Interviewer: The starting design is a 75-residue minibinder with this sequence: MSSEEERRRELKERIVRLLDDLERVEELYLDKVRLEIRRHPSPEDARKTVEQARQDFLDAKENIVSQIRETIRQL

Its target is an FeS cluster biogenesis domain-containing protein from Bacillaceae: MNIEIKEAAIEQLKKVDYKENEGVRIEAIYVGSCSIYVEHELKIDNKNEDDERFIIDGVPILISRESKKHLPDKVFLNYSDGLGYKLYSDEETLRYNLQLNRVN

Predicted complex (target, then binder):
Amino acid sequence: MNIEIKEAAIEQLKKVDYKENEGVRIEAIYVGSCSIYVEHELKIDNKNEDDERFIIDGVPILISRESKKHLPDKVFLNYSDGLGYKLYSDEETLRYNLQLNRVN
Amino acid sequence: MSSEEERRRELKERIVRLLDDLERVEELYLDKVRLEIRRHPSPEDARKTVEQARQDFLDAKENIVSQIRETIRQL
């Protein structure tokens, strides 16, 4: 899996003070009764046993085994004031207007 | 350049970027609708996905417009 975080998103993510076991979780899960929809979320969370951890320009990223199944092999993350965080691939925008919330 | 002139210039530049973002969320909504039509989900799932995309667009548009208004008030 390959993750590219654009400069504007790196600048924004570095405003957070990450605790030792924390990272930015990129979450992708099937929701609803038939698992046809993939919902995406960004959150600051603690690393779990099934997470793969990436360090990108000093930012810790977490992707669980389950989320990896529902993400493209390469994803991009960008940021602007109007769009919030935008998660996309070479082929489509997956989600925009994502906000970064701490889970605890 | 004075501190006030720099502040006002930065606010104007932010308004331009927010307007660009407003145009972009419409494009993102249209692209999502076109993609979902091509994917051949069930008719029920297509409607649900398109309605979600519409809500996402409306929420993003409201947020951008609010930021533009607030930025204009600071000029």

How does the binder sit?

Designer: Two helices lie against the target's strands and loops. On the first, Arg14 and Arg39 form salt bridges with target Asp81 and Glu92 respectively, Asp21 hydrogen-bonds to target Ser80 and Gly82, and Val25 and Leu28 rest against target Tyr96. The second runs from Asp45, beside target Ile36, past Ala60 to Gln67, beside target Asp81. All structures and binding effects here are predictions, so experiments might show something different.

Interviewer: What does Gln67Lys do on the second helix?

Designer: It is expected to enhance affinity, and it is carried forward. Lysine keeps glutamine's hydrogen bond to the backbone of target Asp81 and adds a salt bridge to its side chain. That pairing probably outweighs the bridge lost between binder Asp56 and target Arg95.

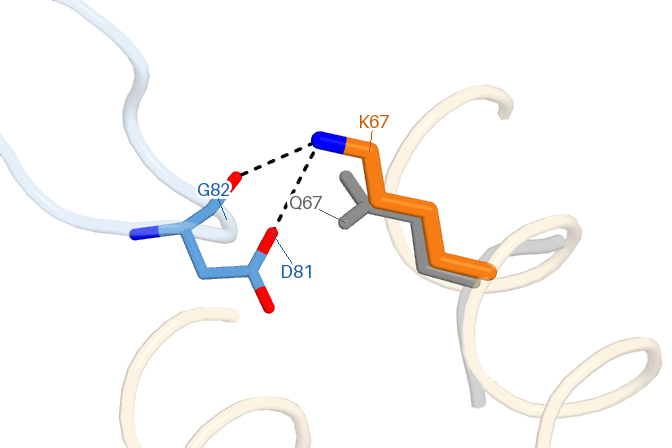
Gln67Lys beside target Asp81 and Gly82, with the old side chain gray, the new one orange and target residues blue. These views use one predicted model apiece and draw its polar contacts as dashes; the text counts only contacts that most of the models share.

Interviewer: And Lys32Glu/Leu35Phe/Phe57Tyr/Asp59Ser, across both helices?

Designer: That comes out far behind the best design so far in the prediction. Position 32 loses its salt bridge to target Glu92, and 57 its backbone hydrogen bond to target Tyr96, while 35 and 59 keep similar contacts. The charge reversal is a plausible culprit, but this step doesn't isolate it.

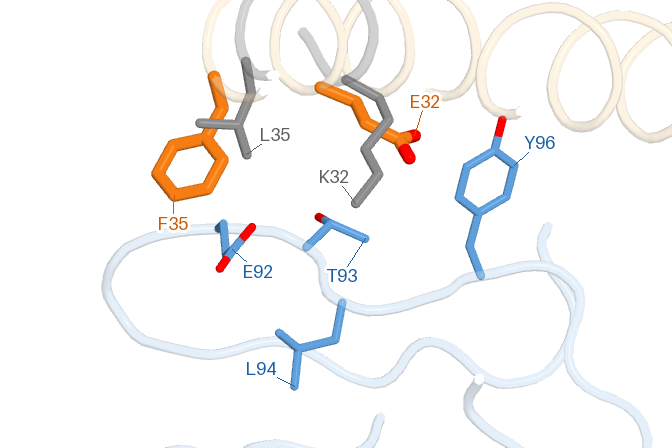
Lys32Glu and Leu35Phe with target Glu92, Thr93, Leu94 and Tyr96.

Interviewer: How about Asp21Tyr/Val25Ile/Arg39Ile/Gln52Leu?

Designer: The modelled interaction gets much weaker, and the binder can no longer be placed reliably. The side chains that bonded to target Ser80, Gly82 and Glu92 are replaced together, which may remove too much polar anchoring.

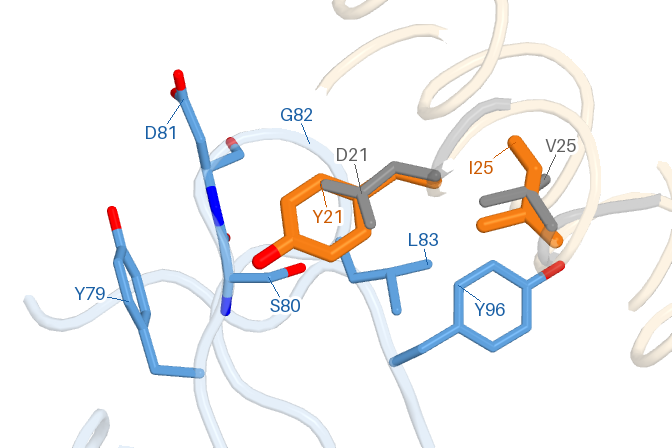
Asp21Tyr and Val25Ile laid onto the earlier pose, near target Ser80, Gly82, Leu83 and Tyr96.

Interviewer: What happens with Gln52Lys?

Designer: It comes out ahead in the prediction and joins Lys67 in the best design so far. On the second helix, glutamine only grazes target Tyr37. Lysine lays its long side chain against that residue and forms a salt bridge with target Glu39, apparently enough to offset the nearby positive charge of target Arg95.

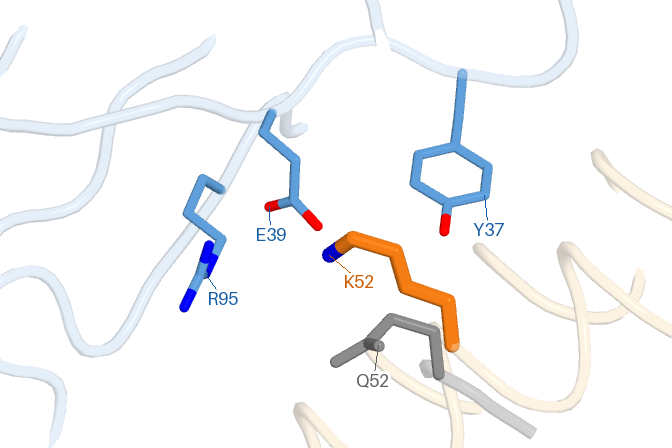
Gln52Lys among target Tyr37, Glu39 and Arg95.

Interviewer: What about Arg24Glu, on the first helix?

Designer: Predicted affinity is about the same, so arginine stays. Both side chains touch target Leu83, and glutamate turns a like-charge encounter with target Lys86 into a salt bridge. The contacts don't explain why that brings no benefit.

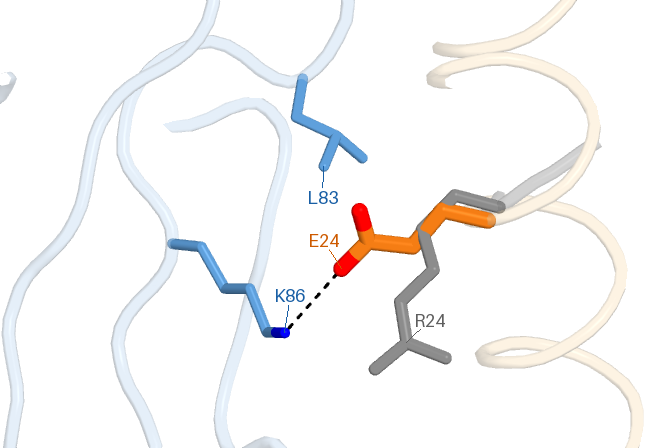
Arg24Glu next to target Leu83 and Lys86.

Interviewer: And Leu28Tyr, one turn along?

Designer: It is expected to reduce affinity sharply. Tyrosine keeps leucine's contacts with target Thr93 and Tyr96 and adds hydrogen bonds to the target backbone at Thr93 and Leu94. The loss isn't evident from those contacts, though a larger, more polar group may be costly to bury here.

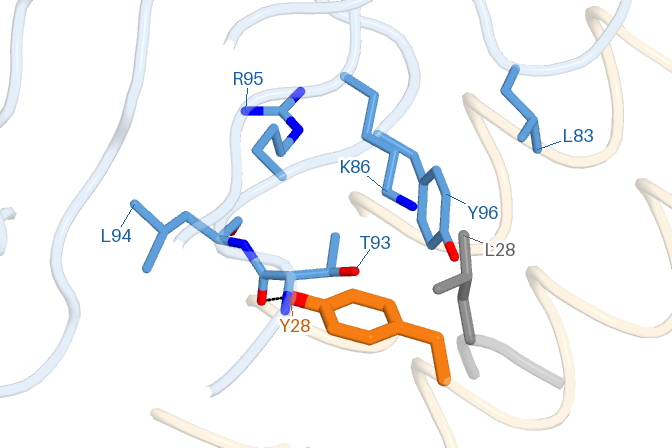
Leu28Tyr with target Thr93, Leu94, Tyr96 and their neighbours.

Interviewer: How does Asn63Tyr fare?

Designer: It falls far behind in the prediction, with no dependable binding position. Asparagine, on the second helix, hydrogen-bonds to target Asn97, and a bulky ring probably cannot reproduce that short polar link.

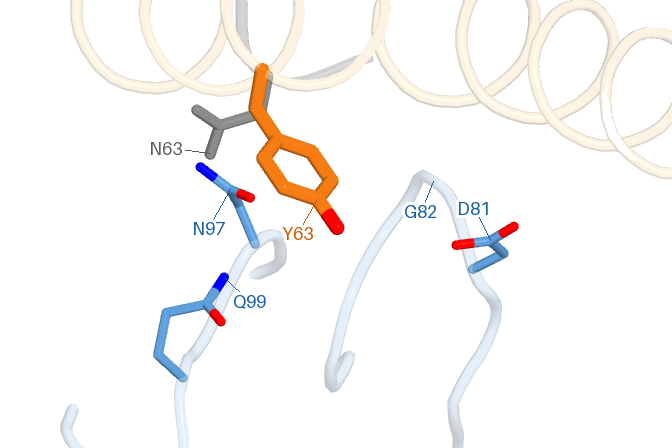
Asn63Tyr laid onto the earlier pose, near target Asp81, Gly82, Asn97 and Gln99.

Interviewer: What does Arg24Lys do?

Designer: The modelled interaction holds about level, and the change isn't kept. Lysine still touches target Leu83, without arginine's close approach to target Lys86. Together with the glutamate result, this suggests that charge matters little at 24.

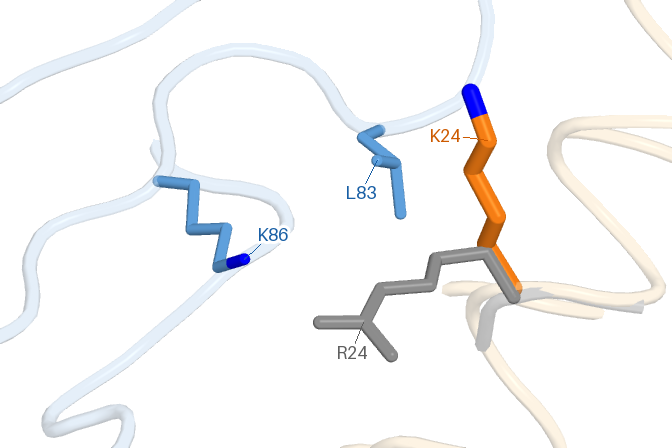
Arg24Lys beside target Leu83 and Lys86.

Interviewer: And Asp56Arg, on the second helix?

Designer: It comes out roughly even in the prediction, so aspartate stays. Where aspartate only brushes target Arg95 and Tyr96, arginine bridges to target Glu39 and lies against target Arg95. The new attraction and the repulsion between arginines may cancel.

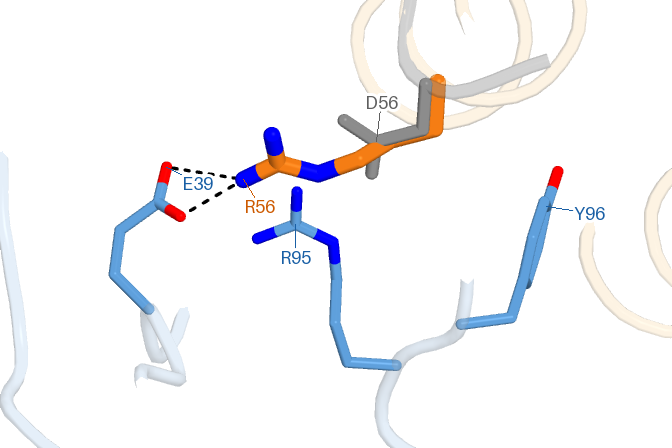
Asp56Arg with target Glu39, Arg95 and Tyr96.

Interviewer: What follows from Ala60Met?

Designer: The modelled interaction gets far weaker. Alanine fits against target Tyr96 and Asn97, whereas methionine meets target Leu83 and Tyr96, and the binder shifts. Its Val25 loses packing and its Lys32 loses the bridge to target Glu92, suggesting there is little spare room at 60.

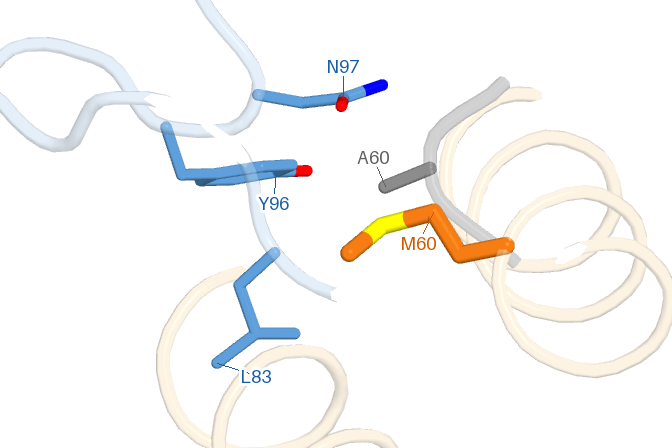
Ala60Met among target Leu83, Tyr96 and Asn97.

Interviewer: How about Phe57Val, on the same helix?

Designer: A large drop in affinity is expected, and the binder's placement becomes uncertain. Phenylanine's link to target Tyr96 is a backbone hydrogen bond, which valine could also make in principle. Perhaps the ring supports the local structure, and valine is also less suited to helices.

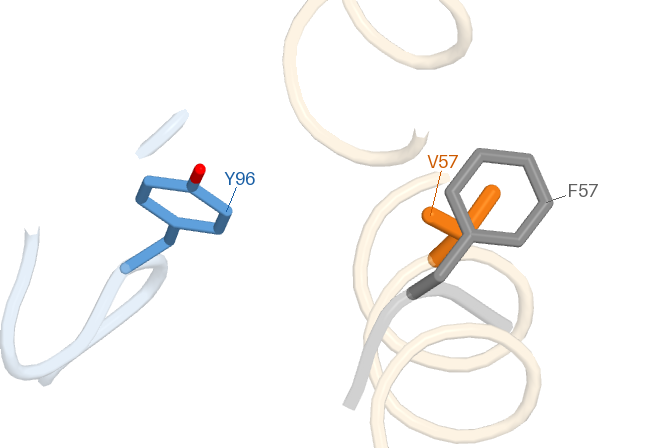
Phe57Val near target Tyr96.

Interviewer: And Asp21Thr, on the first helix?

Designer: This step comes out behind in the prediction. Threonine still sits against target Gly82 and Leu83 but loses the hydrogen bonds to target Ser80 and the Gly82 backbone. Aspartate's carboxylate seems better suited to accepting those bonds.

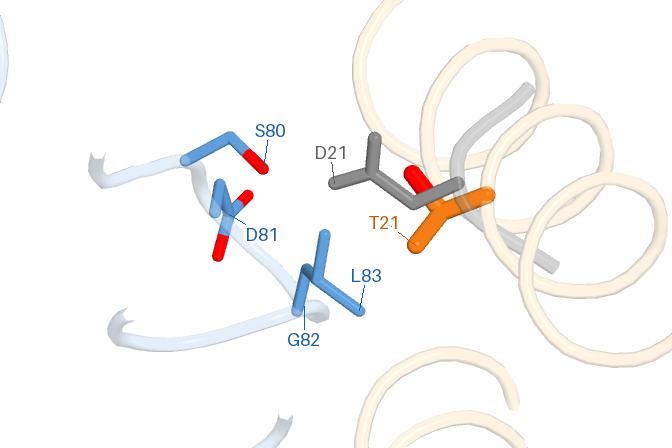
Asp21Thr with target Ser80, Asp81, Gly82 and Leu83.

Interviewer: What about Val25Ala/Lys48Ile/Asp56Asn/Phe57Tyr?

Designer: The modelled interaction gets stronger, and all four enter the best design so far. Ala25 gives up contact with target Leu83 but gains a backbone hydrogen bond to target Tyr96. Asn56 settles against target Arg95 and Tyr96, bonding to the latter's backbone. Ile48 picks up a faint contact with target Ile36, while Tyr57 loses the backbone bond and only skims target Tyr96. A closer fit around that target tyrosine may explain the gain, but no single change can be credited.

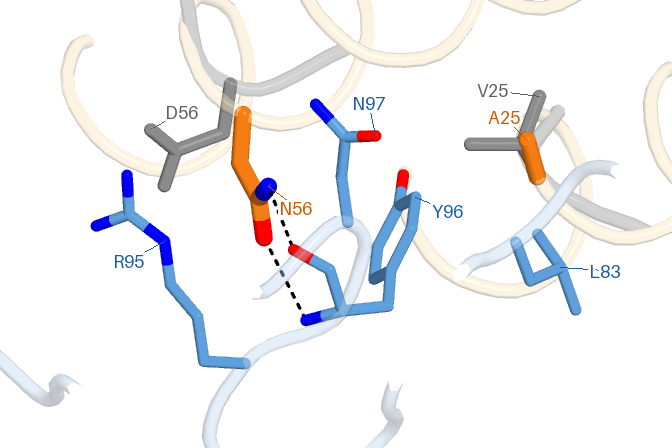
Asp56Asn and Val25Ala around target Leu83, Arg95, Tyr96 and Asn97.

Interviewer: What does Arg39Gln do, near the end of the first helix?

Designer: It is expected to reduce affinity. Arginine's salt bridge with target Glu92 disappears, and neutral glutamine finds no lasting partner, so the positive charge probably matters.

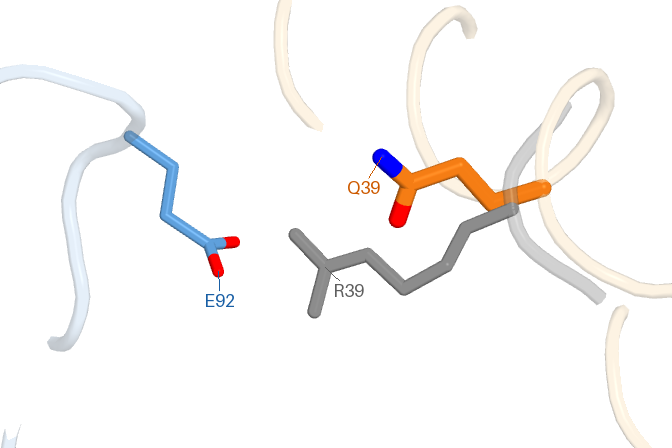
Arg39Gln near target Glu92.

Interviewer: And Leu28Gln/Pro41Lys/Asn56Met/Tyr57Phe?

Designer: In the prediction, that combination comes out behind. Met56 keeps asparagine's packing, but its side chain cannot donate the hydrogen bond to target Tyr96. Positions 28 and 57 retain their contacts, and 41, in a binder loop, has no consistent partner either way. The lost bond or the added polarity at 28 could contribute.

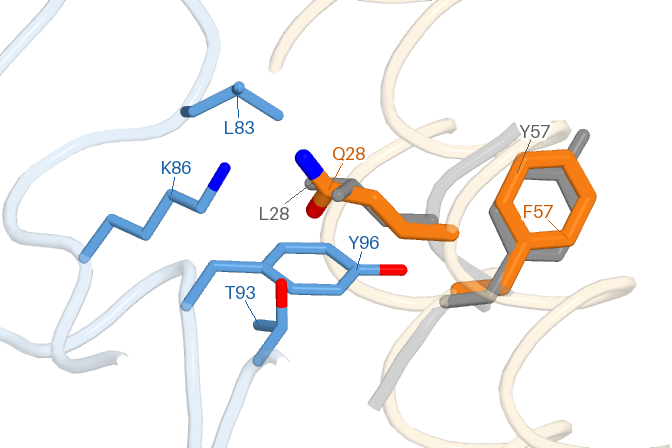
Leu28Gln and Tyr57Phe with target Leu83, Lys86, Thr93 and Tyr96.

Interviewer: What about Tyr57Phe alone?

Designer: Expected affinity hardly moves, and tyrosine stays. Either ring makes only glancing contact with target Tyr96, so the hydroxyl looks dispensable. This change alone is unlikely to explain the previous step.

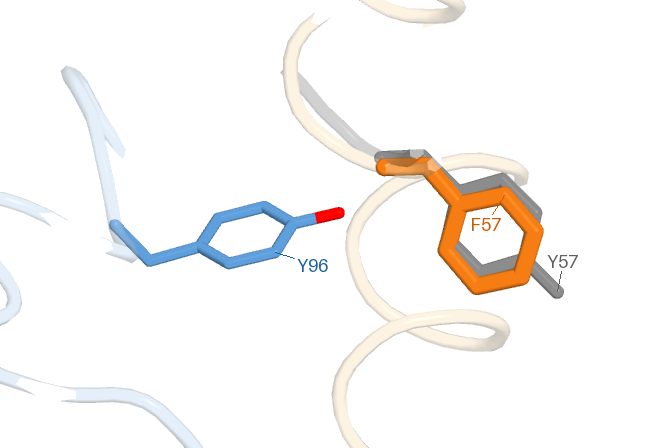
Tyr57Phe beside target Tyr96.

Interviewer: How does Arg39Lys compare?

Designer: It roughly ties in the prediction, so arginine is retained. Lysine preserves the salt bridge with target Glu92 that glutamine loses, which suggests either positive side chain will serve.

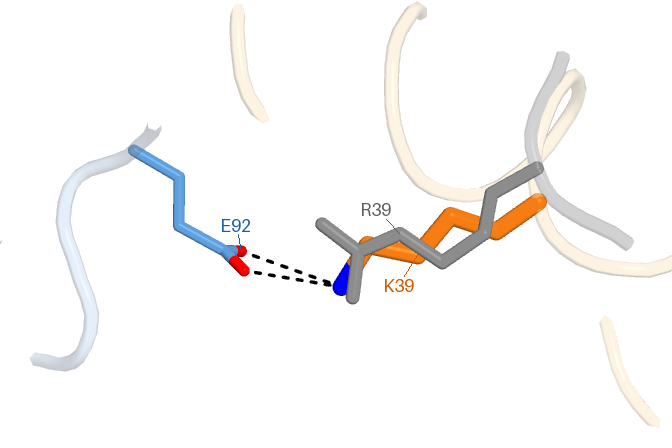
Arg39Lys next to target Glu92.

Interviewer: And Tyr29Phe, on the first helix?

Designer: The modelled interaction is essentially unchanged, and the change isn't adopted. Both rings just brush target Tyr96, so this hydroxyl seems to contribute little too.

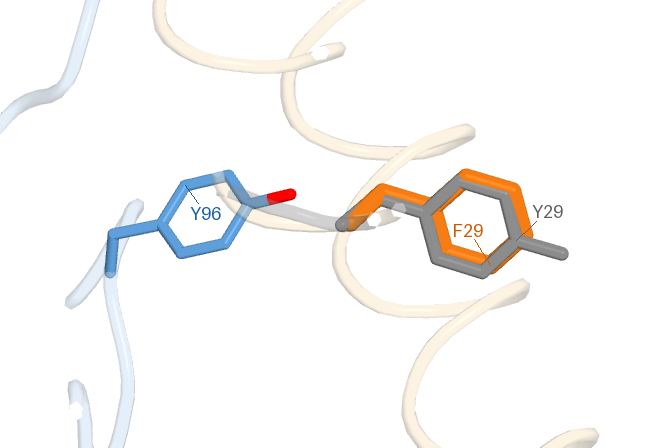
Tyr29Phe near target Tyr96.

Interviewer: Which design is best overall?

Designer: The one carrying Val25Ala/Lys48Ile/Gln52Lys/Asp56Asn/Phe57Tyr/Gln67Lys. It comes out far ahead of the start in the prediction, with a confidently modelled interface. Its sequence is: MSSEEERRRELKERIVRLLDDLERAEELYLDKVRLEIRRHPSPEDARITVEKARQNYLDAKENIVSKIRETIRQL

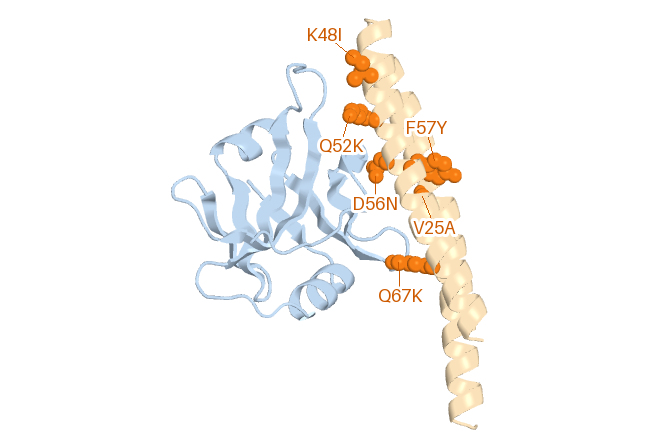
The whole final complex, with the target pale blue, the binder pale orange and side chains that differ from the start as orange spheres.

Interviewer: So what does this target want from a binder?

Designer: The predictions favor positive side chains facing its acidic residues: Lys67 at target Asp81, arginine or lysine at 39 for target Glu92, and probably Arg14 and Lys32 alongside them. They also favor Lys52 against target Tyr37, although its bridge to target Glu39 is absent from the final model.

Around target Tyr96, they favor a close fit, with leucine at 28, a small alanine at 60, either phenylalanine or tyrosine at 57, and Ala25 and Asn56 as part of a group of changes. Short hydrogen-bonding side chains suit the neighbouring sites, with Asp21 at target Ser80 and Gly82, and Asn63 at target Asn97. Binder position 24 tolerates either charge.

The predictions disfavor extra bulk at 28, 60 or 63, valine at 57, and losing the hydrogen bonds at 21 or the positive charge at 39.